Researcher: The site on the acetolactate synthase small subunit mixes greasy side chains, charged groups and strand backbone, and a binder must make up for the water it displaces from each. Which substitutions suit our 63-residue minibinder?

Target: MSQNGNEPRKHTIAVLVENKFGVLSRVAGLFSARGYNIESLSVGETLDATVSRMTIVVHGDEFVIEQVMKQLHKLIDVIKVSDLTDDDHVERELMLIRINAEPQHRAEILRTADIFRAKVVDVTPLSFTLEATGDEEKLEALIELLRPMGIQELVRTGKVAIARGPKTRARKTVEPPKRPRVPDDPRVVGFAD

Starting binder: MLTPKERFQKAARRYARRLREAGLTEDAENALEAFEHLWKNLPPESFISLQYKGLSFFYTIRR

Here is the predicted structure of the unmutated complex.
């Protein structure tokens, strides 16, 4: 009786994998066999074309997330698994949404798009299509404001997320001080560090 | 009159066909298996964004 609910929450997991479709199948199979709640999955190549990065949004309590991390790390083609949820990170998702733009809705759609900095990317006699980017809170708020007018179609890419870069010189950096050495100028000779 | 699952399966088969036409037959079989698992595991309103060797799959799960 003393067990209070450990409330599940969303975790943003970044997984670095070899760029093979077989790894996606194994990741999907792992989640299916274990019944983990995925809200989204996004996969794209990194700067190294042989390596892809997955961004997986998983809904679960801390125990579930620990299991997800452990099981993903055991997969043969998985290079690295990072939970970005509580780390300082940047996330973005792109959404395209087509809304019923009968005359009575048009002004409100345009005002809402302007407030959210969404772009009108297509216009037909009875519809507007908006492009919006942002975090989940922004996109969900936009969707809810547009819903009463009639959403005809909505497509989302899923979240991508990346850890923020160091804000200052990292504590592990071994770079020499940036004082008056000027290696960027080929004419400079005899510079003390 | 397709059910939501039948619509997803149709999209998955279309994507697998594109992989086969690109010569990626093993990948097409892996994709169909992966999509079946994703359908079983993803809740409504979830989305899949996949880019692989120049072929993309975007899908929002509807129930």
């Amino acid at each position: 009786m003393s067990q209070n609910g450990n409330e599940p929450r969303k975790h943003t997991i970044a997984v670095l994998v070899e760029n093979k479709f077989g790894v996606l199948s194994r990741v999907a199979g792992l989640f299916s066999a274990r019944g983990y709640n995925i809200e989204s999955l996004s996969v794209g190549e990194t700067l190294d074309a042989t390596v892809s990065r997955m961004t997986i949004v998983v809904h679960g309590d801390e125990f579930v997330i620990e299991q997800v991390m452990k099981q993903l790390h055991k997969l043969i083609d998985v290079i690295k698994v990072s939970d970005l949820t509580d780390d300082d990170h940047v996330e973005r998702e792109l959404m395209l949404i087509r809304i019923n733009a009968e005359p009575q809705h048009r002004a409100e759609i345009l005002r809402t798009a302007d407030i959210f900095r969404a772009k009108v990317v297509d216009v037909t006699p009875l519809s507007f299509t908006l492009e919006a980017t942002g975090d989940e809170e922004k996109l969900e708020a936009l969707i809810e404001l547009l819903r009463p007018m009639g959403i005809q179609e909505l497509v989302r890419t899923g979240k991508v997320a990346i850890a923020r870069g160091p804000k200052t010189r990292a504590r592990k950096t071994v770079e020499p001080p940036k004082r008056p050495r000027v290696p960027d100028d080929p004419r400079v000779v005899g510079f003390a560090d | 009159m397709l059910t939501p699952k039948e619509r997803f399966q149709k999209a998955a088969r279309r994507y697998a066909r594109r992989l086969r036409e690109a010569g990626l037959t093993e990948d097409a079989e892996n994709a169909l298996e992966a999509f079946e698992h994703l359908w079983k595991n993803l809740p409504p309103e979830s989305f899949i964004s996949l880019q692989y060797k120049g072929l993309s799959f975007f899908y929002t799960i509807r129930r």

Modeller: Every structure and outcome here is a prediction, untested by experiment. The best design so far serves as the parent sequence for each mutant.

Researcher: How does F47V+S49D, in the binder's first strand, bind compared with the start?

Modeller: More weakly, by prediction. Neither design settles into a reliable pose, so contacts cannot explain why.

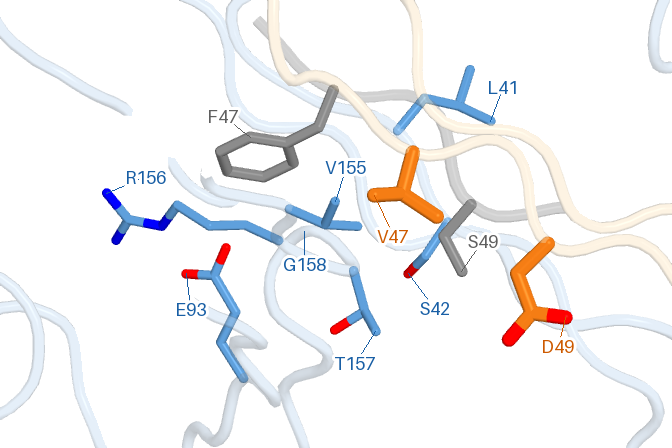
F47V+S49D near target L41, S42 and T157, with old side chains gray, new ones orange and target residues blue. The close-ups each come from a single predicted structure, whose polar contacts are dashed; the text follows the consensus of the predictions, so the two can differ.

Researcher: S49N+Y52E, in the same strand: keep or toss?

Modeller: Toss; predicted binding worsens. The placement remains too uncertain to suggest a cause.

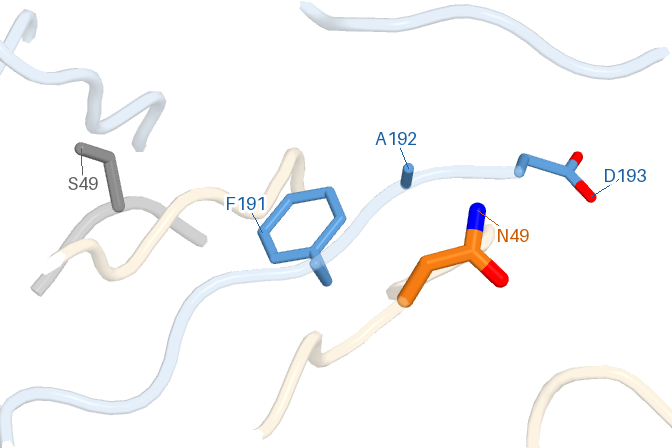
S49N near target F191, A192 and D193, with the old binder laid onto the new pose.

Researcher: What is the effect of F47Y+Q51R, also on that strand?

Modeller: None, as modelled. There is still no dependable pose, and the start remains the parent sequence.

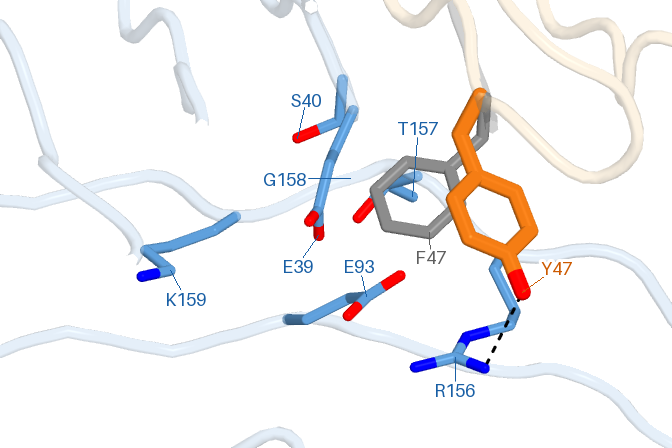
F47Y near target E39, E93 and R156.

Researcher: How does F47R alone compare?

Modeller: It is predicted to bind far more tightly and becomes the parent sequence. A defined pose appears, with binder R47 making backbone hydrogen bonds to target E39 and L41, and salt bridges to E39 and E93. It also rests against target R156 despite their like charges. Charge pairing, impossible for phenylalanine, probably anchors the strand.

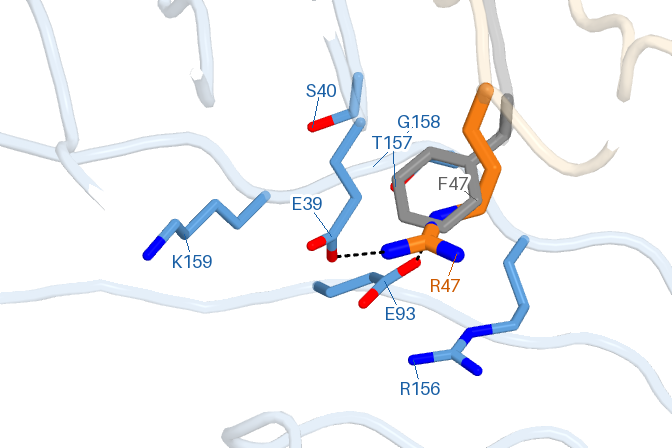
F47R near target E39, E93 and R156.

Researcher: Keep or toss E45K+R47M, both in the first strand?

Modeller: Toss; computed binding worsens. Methionine retains the backbone bonds but loses both salt bridges, while binder position 45 loses a glancing contact with target E39. The missing bridges are a likely cause, though the substitutions are not separated.

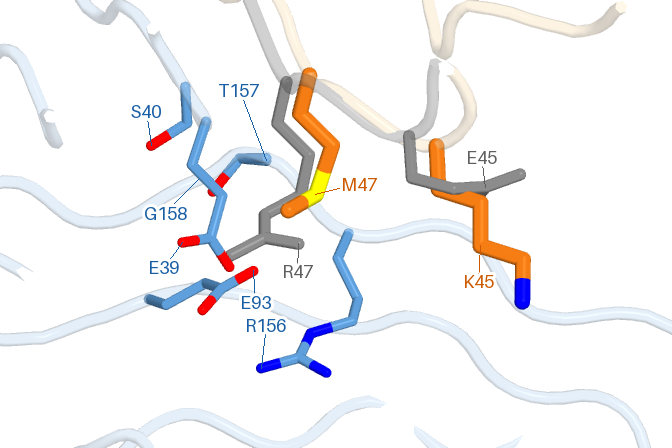
E45K+R47M near target E39, S40 and E93.

Researcher: A verdict on N30Y+R47Y, in the second helix and first strand?

Modeller: Decline, by prediction. Binder Y30 touches target G22 as well as F21. Binder Y47 hydrogen-bonds to target R156, but gives up the salt bridges and the backbone bond to E39, which may outweigh those gains.

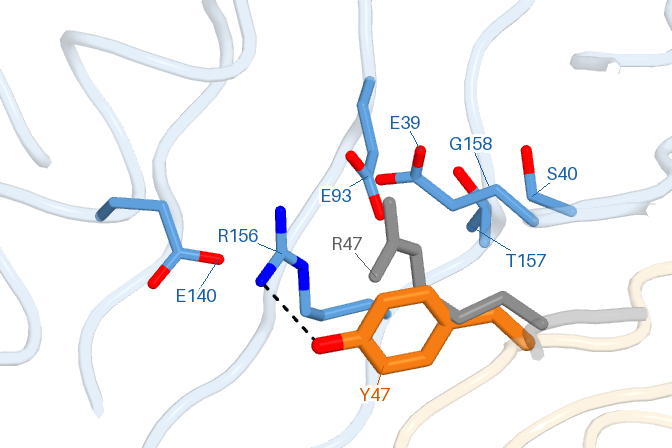
R47Y near target E39, E93 and R156.

Researcher: How does Y15R, in the first helix, compare with the parent sequence?

Modeller: This mutant is expected to bind more weakly. Tyrosine lies against target F21, whereas arginine finds no lasting partner, suggesting that covering this aromatic ring matters.

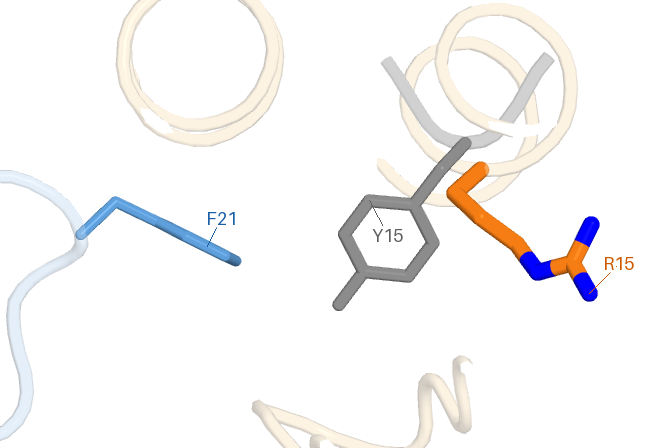
Y15R beside target F21.

Researcher: F58L, in the second strand: keep or toss?

Modeller: Either; predicted binding is essentially unaffected, so phenylalanine stays. Both side chains contact target T157, so the ring seems dispensable.

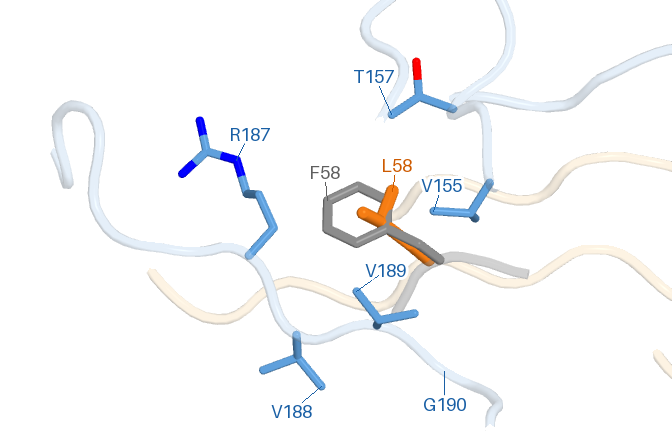
F58L near target V155 and T157.

Researcher: And R47V?

Modeller: Decline, as computed. Valine meets target S40 and T157 and holds the backbone bond to L41, but loses the one to E39 and both salt bridges. Binder S46 also releases target I38. This lone substitution supports the idea that arginine's reach and charge steady the strand.

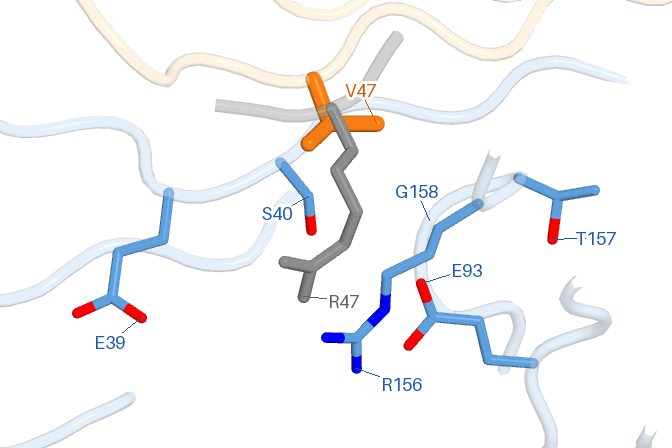
R47V near target E39, S40, E93 and T157.

Researcher: How does the first-strand mutant S46N+S49I fare?

Modeller: It is predicted to bind far more weakly, and can no longer be placed reliably. In the parent sequence, S46 hydrogen-bonds to the backbone of target I38, and S49 pairs its backbone with target L41 and V43. Larger side chains may crowd this pairing, but either substitution could be responsible.

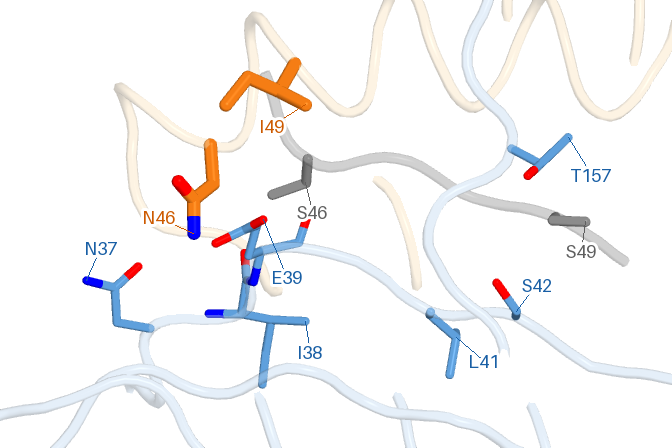
S46N+S49I laid onto the earlier design's pose, near target I38, L41 and S42.

Researcher: Keep or toss F58I?

Modeller: Keep; modelled binding improves. Isoleucine reaches target V155 as well as T157, and binder S49 gains hydrogen bonds to target S42 and the T157 backbone. Since leucine brings no benefit, branching close to the backbone, which suits strands, may be the difference.

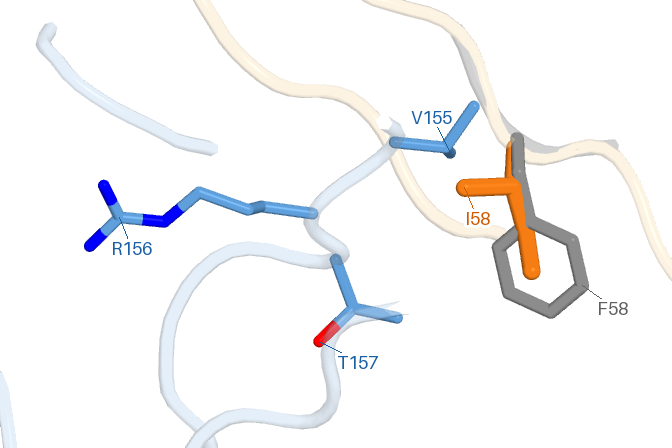
F58I near target V155, R156 and T157.

Researcher: Your word for N41A+L50I, in the second helix and first strand?

Modeller: Improvement, by prediction, and both carry forward. Alanine gives up a hydrogen bond to target S32 and contacts with A28 and G29, nestling against F31 and S32. Binder I50 keeps leucine's partners, target F21, L24 and V43. A closer nonpolar fit is plausible, though neither substitution can be credited alone.

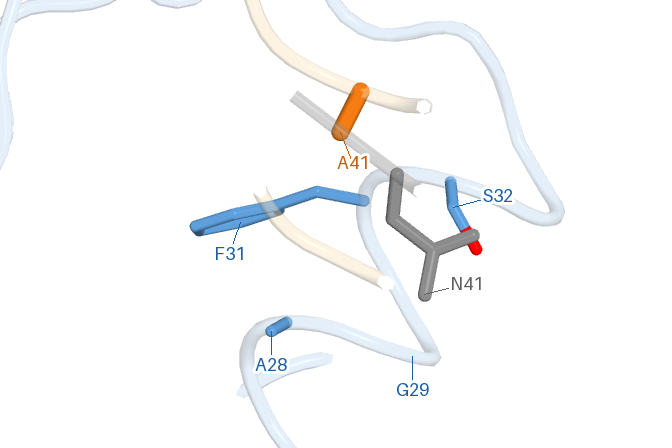
N41A near target A28, G29, F31 and S32.

Researcher: How does K10R+R18E, in the first helix, compare?

Modeller: It is expected to bind much like the parent sequence, which stays. Neither position engages the target consistently, before or after.

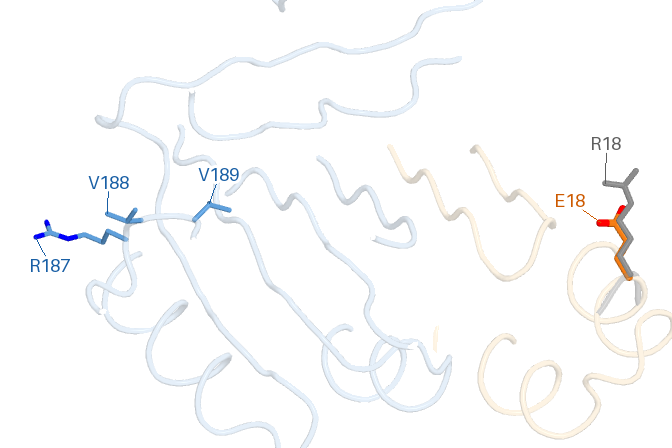
R18E with target R187, V188 and V189.

Researcher: H37S, in the second helix: keep or toss?

Modeller: Either; computed binding hardly moves, so histidine remains. Serine still touches target A28 but loses G29. New contacts elsewhere, such as binder P43 with target I38, may compensate.

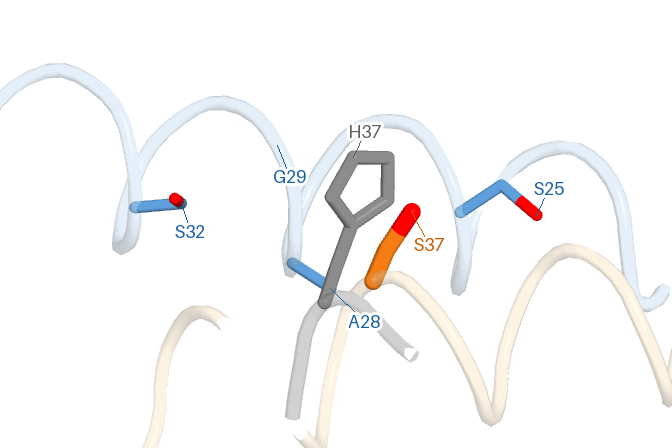
H37S near target S25, A28, G29 and S32.

Researcher: A verdict on L42S+Y59F, in a loop and the second strand?

Modeller: Improvement, as predicted, and both join the parent sequence. Their own contacts dwindle: binder position 42 now only grazes target I38, and 59 loses its faint touch on target R156. However, binder A41 gains packing and a backbone hydrogen bond with target I38, and binder D27 reaches target F21. The pair's benefit may therefore be indirect.

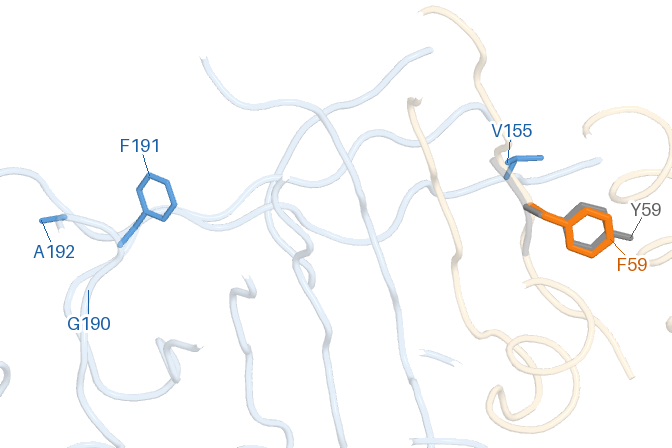
Y59F near target V155, G190 and F191.

Researcher: How does R62V, near the binder's end, compare?

Modeller: Its predicted binding is about the same, so arginine stays. Valine loses the hydrogen bond to the backbone of target L154, which apparently contributes little.

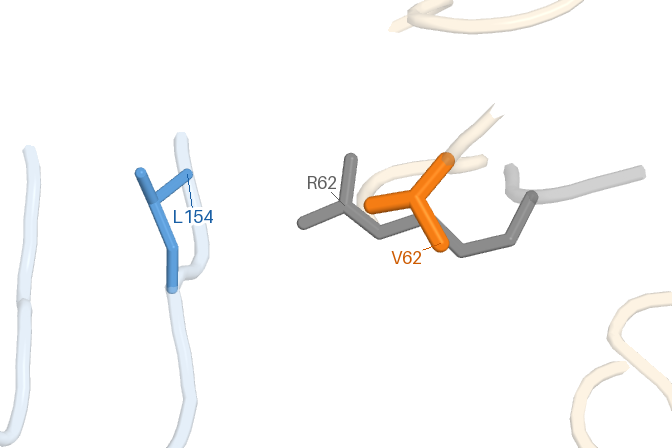
R62V near target L154.

Researcher: Which design comes out best overall?

Modeller: The one carrying N41A+L42S+F47R+L50I+F58I+Y59F, predicted to bind far better than the start, with a confidently modelled interface.

Its sequence: MLTPKERFQKAARRYARRLREAGLTEDAENALEAFEHLWKASPPESRISIQYKGLSFIFTIRR

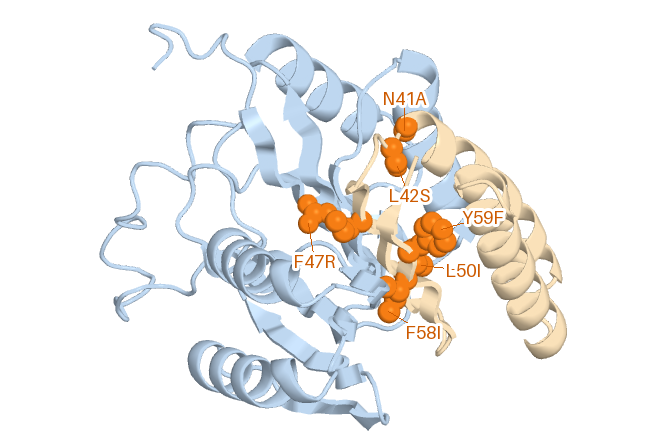
The final complex, with the target pale blue, the binder pale orange and side chains that differ from the start as orange spheres.

Researcher: So what does this target want from a binder?

Modeller: The predictions favor a strand whose positions 47, 49 and 51 pair with the backbone of target E39, L41 and V43. Arginine at binder 47 stands out, retaining its salt bridge to target E93 in the final design. Small serines at binder 46 and 49 supply further hydrogen bonds.

Alongside that strand, they favor nonpolar cover for target F21, L24 and V43, supplied partly by binder Y15 and I50. Binder A41 fits against target F31, S32 and I38, although N41A+L50I and L42S+Y59F are supported only as pairs. Isoleucine is preferred at binder 58, even though its direct contacts do not persist in the final model.

They argue against aromatic or aliphatic replacements for binder R47, arginine in place of binder Y15, and enlarging binder S46 and S49 together.